# Engineering a nanobody against Arabidopsis GALT6

The starting design was a nanobody that sat against hydroxyproline O-galactosyltransferase GALT6 of Arabidopsis thaliana, mainly through its CDR3 loop. All structures and binding effects described here were computed, not measured. Numbering runs sequentially along each chain and follows no antibody scheme.

Target sequence: NIMELPCGLTLGSHITVVGKPRAAHSEKDPKISMLKEGDEAVKVSQFKLELQGLKAVEGEEPPRILHLNPRLKGDWSGKPVIEQNTCYRMQWGSAQRCEGWRSRDDEETVDGQVKCEKWARDDSITSKEEESSKAASWWLSRLIGRSKKVTVEWPFPFTVDKLFVLTLSAGLEGYHVSVDGKHVTSFPYRTGFTLEDATGLTINGDIDVHSVFAG

Starting nanobody: QLQLQESGPGLVKPSETLSLTCTVSGGSISSGGYYWGWIRQPPGKGLEWIGHIDYSGSTYYNPSLENRVTISVDTSKNQFSLKLSSVTAADTAVYYCARGRFDSWNEVLFDYRGQGTLVTVSS

In silico complex, binder last:
């Protein structure tokens, strides 16, 4: 574990992680994506932050009360996403996926906060401005009603090689994750786990961890 | 809605081969991105991964069992199976078949599991 939590967490506890995501690397077995035909590799950059709980049985691995998995590159959707889940006795629960603009306004809230905040859409018109007017198919798409909206959105919360400050806090109804002072995701508590059961924190993957504090 | 059902004899004599089949319904065993495996829980002990087979046909076994384990797939019946040879009383356990989704962490974890079947090794 990067941090031991000998008394677990209590309401209002928070953990701060300062880290820097690493650049994507080539992966021939990219587990979170499917390789296309041939031996093509996929560029992957992802990391996970996990709260460990109490073992169900001596000799088993501790459960993962919270598995927080930002995927900067390499997810099967082709877009950056953040996935959250629990894992208990070798079995994943139902994943919560935060996909940016596709987060629904009618989703349940956790302590009054949405489970997934929105960030930039994958079809941003801004990225197409440098290609304007060169392709005939591009002009045709504009004529037949394809919108060229410019959406003012904030970016995916993590950027390769850019230092971030992540705060994980324990609320009444669930965990709340903020990055650089902005809410990103909330994960409701799942049956069978209490805050006092969270005994450790681990961080792994394409990330350089600079510091971890409890406060 | 994916469902997994174990089947096979509940009693096996020592030194013989334990043979179980998992029938998959509500999904295809040939779908990419998944692996299909077996875990067990001996009485009073924790869960133990036995092995799995991935979508490419590659098999992976728990090193403590690997010389006795065979996992195979019958795609025409949408089934996969376990054979564990030379069993002893230590192999008495509840056996579960399961499906896992790959992640990039090289971990063997499952998202669906059968109800389990007790296999007793006894003369």
């Amino acid at each position: 574990n990067i941090m031991e939590l000998p008394c677990g967490l209590t309401l209002g506890s928070h953990i701060t992680v300062v880290g820097k995501p690493r650049a994507a690397h080539s992966e021939k077995d990219p587990k979170i994506s499917m390789l296309k035909e041939g031996d093509e590799a996929v560029k992957v950059s992802q990391f996970k932050l996990e709260l460990q709980g109490l073992k169900a049985v001596e000799g088993e691995e501790p459960p993962r009360i919270l598995h927080l998995n930002p995927r900067l590159k390499g997810d099967w959707s082709g877009k950056p996403v953040i996935e959250q889940n629990t894992c208990y006795r070798m079995q994943w629960g139902s994943a919560q996926r935060c996909e940016g603009w596709r987060s629904r306004d009618d989703e349940e809230t956790v302590d009054g906060q949405v489970k997934c905040e929105k960030w930039a859409r994958d079809d941003s018109i801004t990225s197409k401005e440098e290609e304007s007017s060169k392709a005939a198919s591009w002009w045709l798409s504009r004529l037949i009603g394809r919108s060229k909206k410019v959406t003012v959105e904030w970016p995916f919360p993590f950027t390769v090689d850019k230092l971030f400050v992540l705060t994980l806090s324990a609320g009444l109804e669930g965990y709340h994750v903020s990055v650089d002072g902005k809410h990103v995701t909330s994960f409701p508590y799942r049956t069978g786990f209490t805050l006092e059961d969270a005994t450790g924190l681990t961080i792994n993957g394409d990330i350089d961890v600079h510091s971890v504090f409890a406060g | 809605q994916l469902q997994l059902q174990e089947s096979g004899p509940g009693l096996v004599k020592p030194s013989e081969t334990l043979s179980l089949t998992c029938t998959v319904s509500g999904g295809s065993i040939s779908s990419g991105g998944y692996y299909w495996g077996w875990i067990r829980q001996p009485p009073g002990k924790g869960l133990e991964w036995i092995g799995h087979i991935d979508y490419s046909g590659s098999t992976y076994y728990n090193p403590s069992l690997e010389n006795r384990v065979t996992i195979s797939v019958d795609t025409s019946k949408n089934q996969f199976s376990l054979k564990l040879s030379s069993v002893t009383a230590a192999d008495t356990a509840v056996y579960y078949c399961a499906r896992g989704r790959f992640d990039s962490w090289n971990e063997v974890l499952f998202d669906y599991r059968g109800q389990g079947t007790l296999v007793t090794v006894s003369s």

In CDR3, Trp105 lay against target Gln46, Phe47, Lys48 and Gly205, while Glu107 formed salt bridges with target Lys48 and Arg64. Binder Leu109 rested on target Cys87, Met90 and Trp92, and binder Phe110 made backbone-to-backbone hydrogen bonds with that methionine and tryptophan. Binder Phe102 leaned on target Lys31. From the framework, Ile39 met target Met90, and Leu47 met target Glu60 and Arg89.

1. With tyrosine in place of Gly33, serine in place of Tyr34 and tyrosine in place of Phe102, the binder's predicted affinity stayed about level with the start. Binder Tyr33 reached target Met34, Leu35 and the Lys36 backbone, which glycine had largely missed, but Tyr102 only grazed target Lys31. Position 34 made no lasting contact either way. Gain and loss may have cancelled, and the starting design remained the current lead.

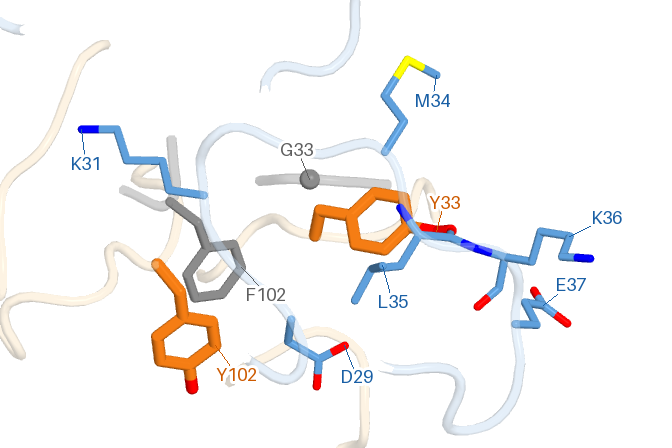
Tyrosines in place of Gly33 and Phe102, with old side chains gray, new ones orange and target residues, including Lys31, Met34, Leu35 and Lys36, blue. These views use one predicted model apiece and draw its polar contacts as dashes; only those that persist from model to model count as bonds in the text.

2. Tyrosines in place of Phe102 and Val108 produced essentially unaltered binding in the prediction. Contact between position 102 and target Lys31 again thinned, and the larger ring at 108 merely brushed target Met90, as valine had. Neither mutation was kept.

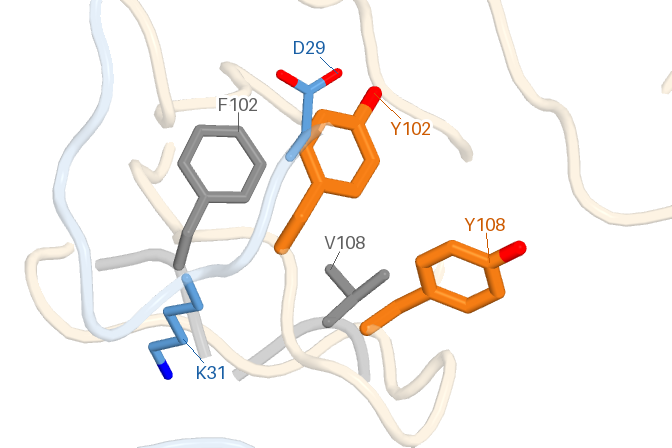
Tyrosines in place of Phe102 and Val108, with target Asp29 and Lys31.

3. With isoleucine in place of Phe102, predicted binding rose, and this variant became the current lead. Both side chains lay against target Lys31, so the contacts did not explain the gain. The compact, branched isoleucine may have fitted better beside the lysine's hydrocarbon stem.

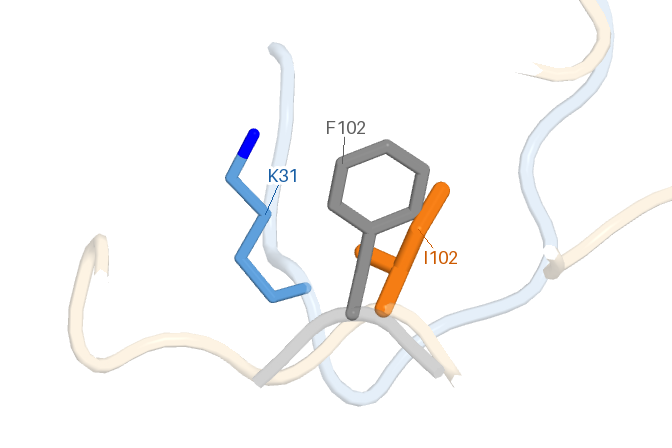
Isoleucine in place of Phe102, with target Lys31.

4. Given threonine in place of Ile102 and tyrosine in place of Asp103, the binder was expected to bind far less strongly. Threonine only skimmed target Lys31 through Met34. Tyrosine reached target Arg71 and Trp76, whereas aspartate had lightly touched target Lys31, Ile32 and Trp92. Binder Phe110 also lost its packing against target Met90, suggesting that the pair had displaced the loop. Both mutations were discarded.

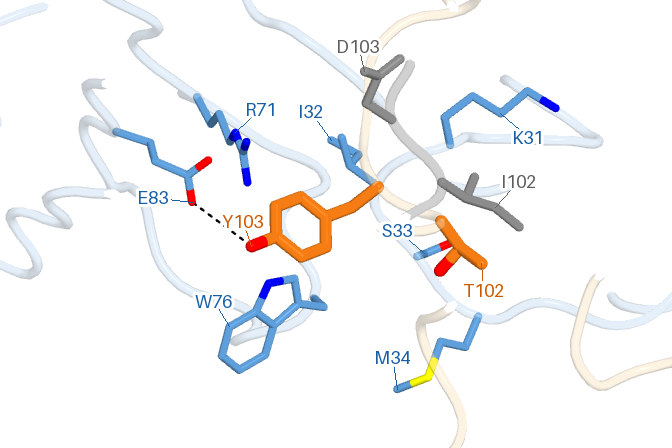
Threonine in place of Ile102 and tyrosine in place of Asp103, with target Lys31 through Met34, Arg71 and Trp76.

5. Threonine in place of Gly100 and tyrosine in place of Ile102 made the binder a looser predicted partner, and neither was kept. Tyrosine retained the contact with target Lys31, and position 100 stayed out of steady contact. Binder Phe110 gained target Gln91, but binder Ile39 lost target Met90. Replacing a flexible glycine may have strained the loop's base, although removing isoleucine could also have mattered.

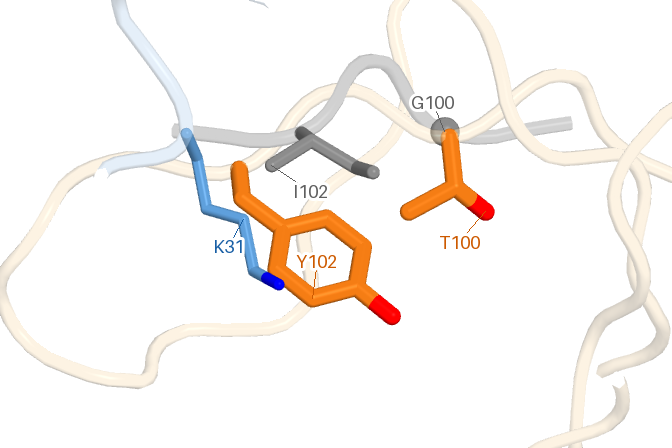
Threonine in place of Gly100 and tyrosine in place of Ile102, with target Lys31.

6. This variant carried tyrosine in place of Ile102, glutamate in place of Asp103 and proline in place of Ser104; computed binding was slightly diminished. Tyrosine spread from target Lys31 onto Ile32 and Ser33, and the longer glutamate hydrogen-bonded to target Trp92. Proline met target Ile32 and Gln46 but lacked serine's hydrogen bond to the latter, a loss that may have offset the gains. The current lead stood.

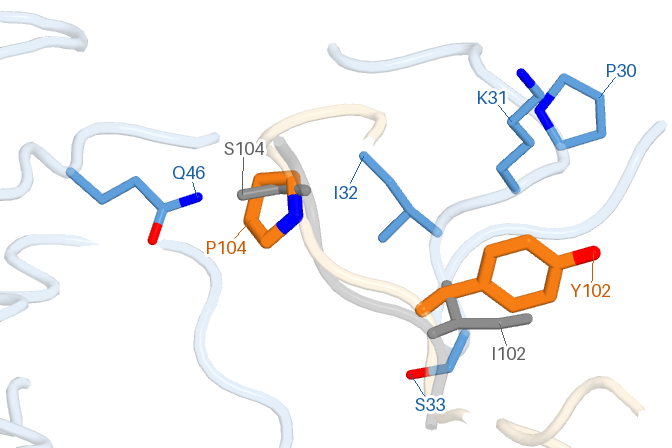
Tyrosine in place of Ile102 and proline in place of Ser104, with target Lys31, Ile32, Ser33 and Gln46.

7. With alanine in place of Asn62, aspartate in place of Pro63 and tyrosine in place of Ile102, predicted affinity edged above that of the current lead, and all three were carried forward. Tyrosine added target Met34 to the Lys31 contact. Binder Ser104 gained target Ile32 and a backbone hydrogen bond to target Gln46, while binder Trp105 hydrogen-bonded to target Asn69. Framework positions 62 and 63 made no steady contact before or after, so any contribution from them was probably indirect.

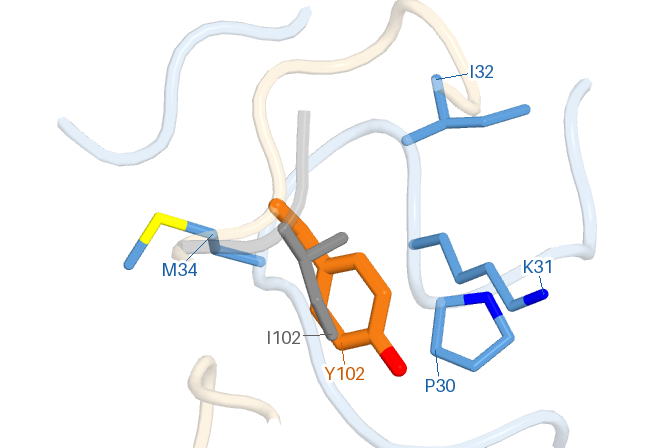
Tyrosine in place of Ile102, with target Pro30, Lys31, Ile32 and Met34.

8. Tyrosine in place of Ser56 and glutamine in place of Tyr60 produced weaker modelled binding and were dropped. In CDR2, the previously idle position 56 now hydrogen-bonded to the target backbone from Leu35 to Glu37, while position 60 lost its faint touch on target Lys31. Despite other gains, binder Ile39, Gln41 and Ser104 let go of target Met90, Arg89 and Ile32, respectively. New contacts apparently came at the expense of established ones.

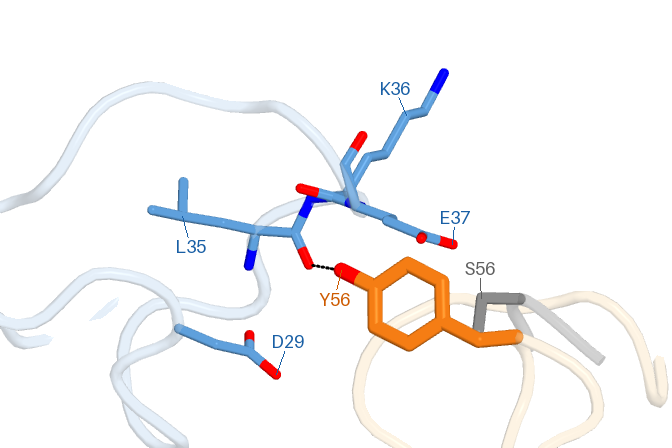
Tyrosine in place of Ser56, with target Asp29, Leu35, Lys36 and Glu37.

9. With arginine in place of Gly32, asparagine in place of Ala62 and histidine in place of Tyr112, computed binding stayed roughly level, leaving the current lead unchanged. Unlike glycine, arginine reached the target, forming a salt bridge with its Asp29 and a hydrogen bond to its Lys36 backbone. Positions 62 and 112 remained unengaged. Binder Tyr102 lost target Lys31, and binder Ser104 lost target Ile32 and its backbone bond to Gln46, perhaps cancelling the benefit.

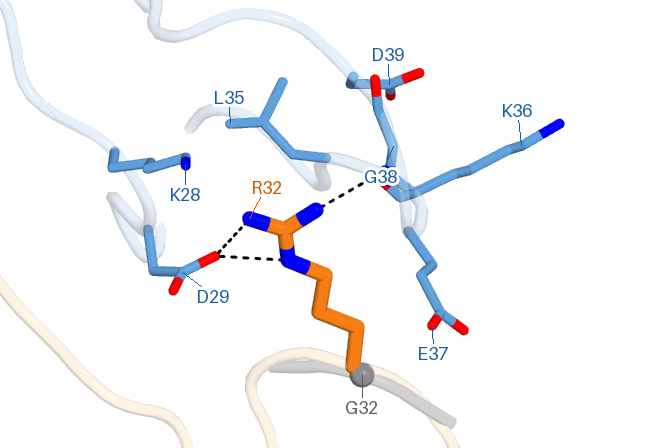
Arginine in place of Gly32, with the old binder laid onto the new pose and target Asp29, Lys36 and Glu37 drawn.

10. Given serine in place of Gly33 and phenylalanine in place of Ser104, the binder was predicted to bind more strongly, and it became the current lead. Where Ser104 had met target Ile32 and Gln46, phenylalanine nestled among target Glu27, Ile32, Val42 and Val44. Binder Asp103 now supplied a backbone hydrogen bond to target Gln46, and binder Tyr55 settled against target Ser33. The binder's own Ser33 had no stable contact, so covering the largely hydrophobic patch seemed the likelier source of the gain.

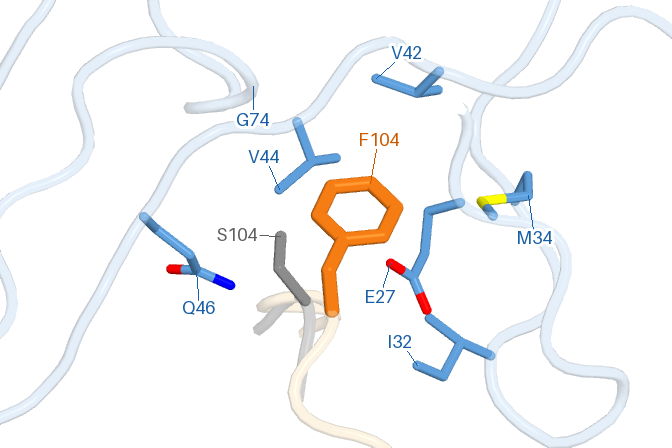
Phenylalanine in place of Ser104, with target Glu27, Ile32, Val42, Val44 and Gln46.

11. Arginine in place of Gly32, introduced alone, left the binder a practically unchanged partner in the prediction and was not retained. This time arginine lay against target Met34 without a salt bridge. Contacts appeared elsewhere, including binder Tyr35 with target Ile32, but binder Phe104 lost that residue and binder Tyr55 lost target Ser33. The interface seemed merely rearranged.

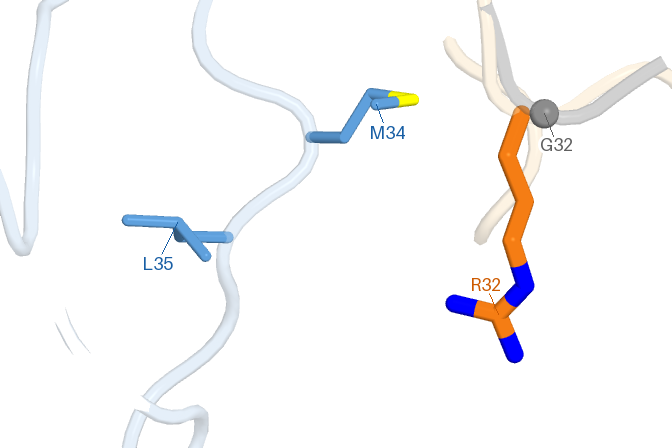
Arginine in place of Gly32, with target Met34 and Leu35.

12. This variant combined arginine in place of Gly32 with serine in place of Phe104; predicted binding was diminished, and the current lead stood. Arginine formed a salt bridge with target Glu40. Serine touched target Ile32 and hydrogen-bonded to Gln46 but gave up target Glu27, Val42 and Val44. Because arginine alone had been neutral, the comparison pointed to the missing phenyl ring as the cause.

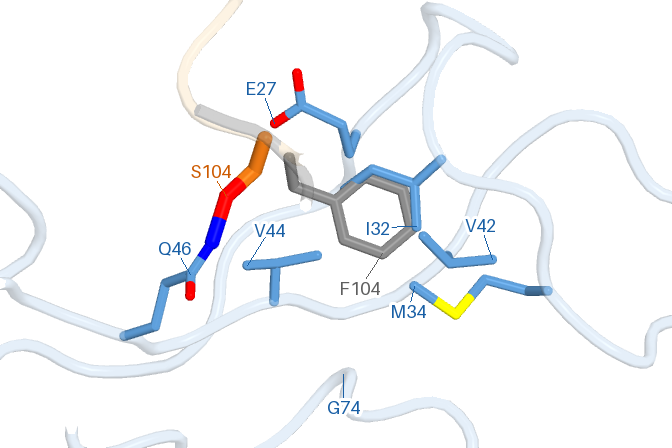
Serine in place of Phe104, with target Glu27, Ile32, Val42, Val44 and Gln46.

13. With asparagine in place of Arg101, glutamine in place of Leu109 and tyrosine in place of Asp111, predicted affinity sank far below that of the current lead. Position 101 lost a slight contact with target Trp76, while position 111 pressed more closely on target Trp92. Glutamine occupied leucine's site on target Cys87, Met90 and Trp92, where burying a polar amide was plausibly costly. Binder Gln41 and Asp103 also lost hydrogen bonds to target Arg89 and Gln46. No mutation could be singled out, and none was kept.

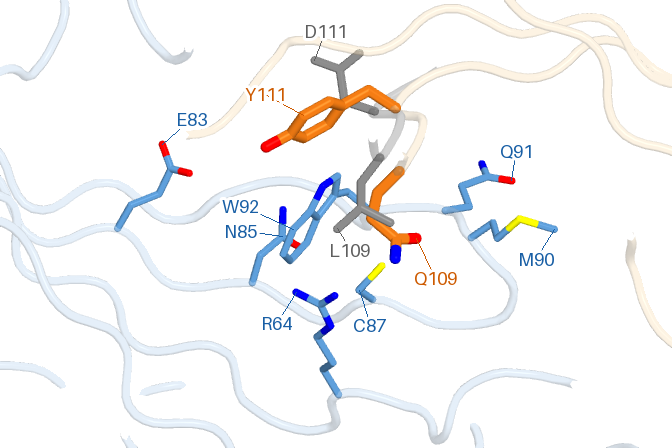
Glutamine in place of Leu109 and tyrosine in place of Asp111, with target Cys87, Met90, Gln91 and Trp92.

14. Arginine in place of Gly32, asparagine in place of Ala62 and serine in place of Tyr112 produced little change in computed binding and were set aside. Arginine reached target Ser33 but lay near the like charge of target Lys36. Position 62 stayed unengaged, and 112 still only grazed target Gln91. A new salt bridge from binder Asp54 to target Lys31 may have balanced the packing lost by binder Tyr55 and Phe104.

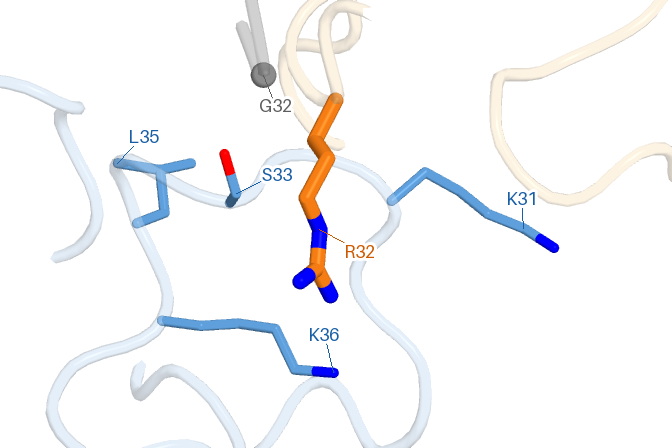
Arginine in place of Gly32, with target Lys31, Ser33, Leu35 and Lys36.

The best design was variant 10, predicted to bind far better than the start, with a confidently modelled interface. It carried serine in place of Gly33, alanine in place of Asn62, aspartate in place of Pro63, tyrosine in place of Phe102 and phenylalanine in place of Ser104.

Final nanobody: QLQLQESGPGLVKPSETLSLTCTVSGGSISSGSYYWGWIRQPPGKGLEWIGHIDYSGSTYYADSLENRVTISVDTSKNQFSLKLSSVTAADTAVYYCARGRYDFWNEVLFDYRGQGTLVTVSS

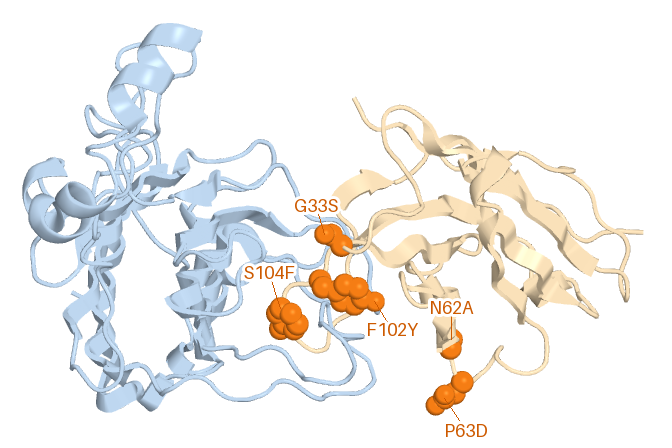
The final complex, with the target pale blue, the binder pale orange and side chains that differ from the start as orange spheres.

The predictions favored a binder anchored through CDR3, with phenylalanine at 104 covering target Ile32, Val42 and Val44, and probably a nonpolar residue at 109 against target Cys87, Met90 and Trp92. Binder Trp105 on the target strand from Gln46 to Lys48, acidic Glu107 beside target Lys48 and Arg64, and the backbone of Phe110 also carried the interface, supported by framework Ile39, Gln41 and Leu47, although none of these was varied. At 102, isoleucine was favored over phenylalanine, while tyrosine's showing depended on the accompanying mutations.

The predictions disfavored returning to serine at 104, as well as combinations that put polar glutamine at 109, threonine at 100, or threonine at 102 with tyrosine at 103. Long side chains reaching from CDR1 or CDR2 toward the target loop around Lys36 brought no net predicted gain in the variants tried, where each added contact came with a loss elsewhere.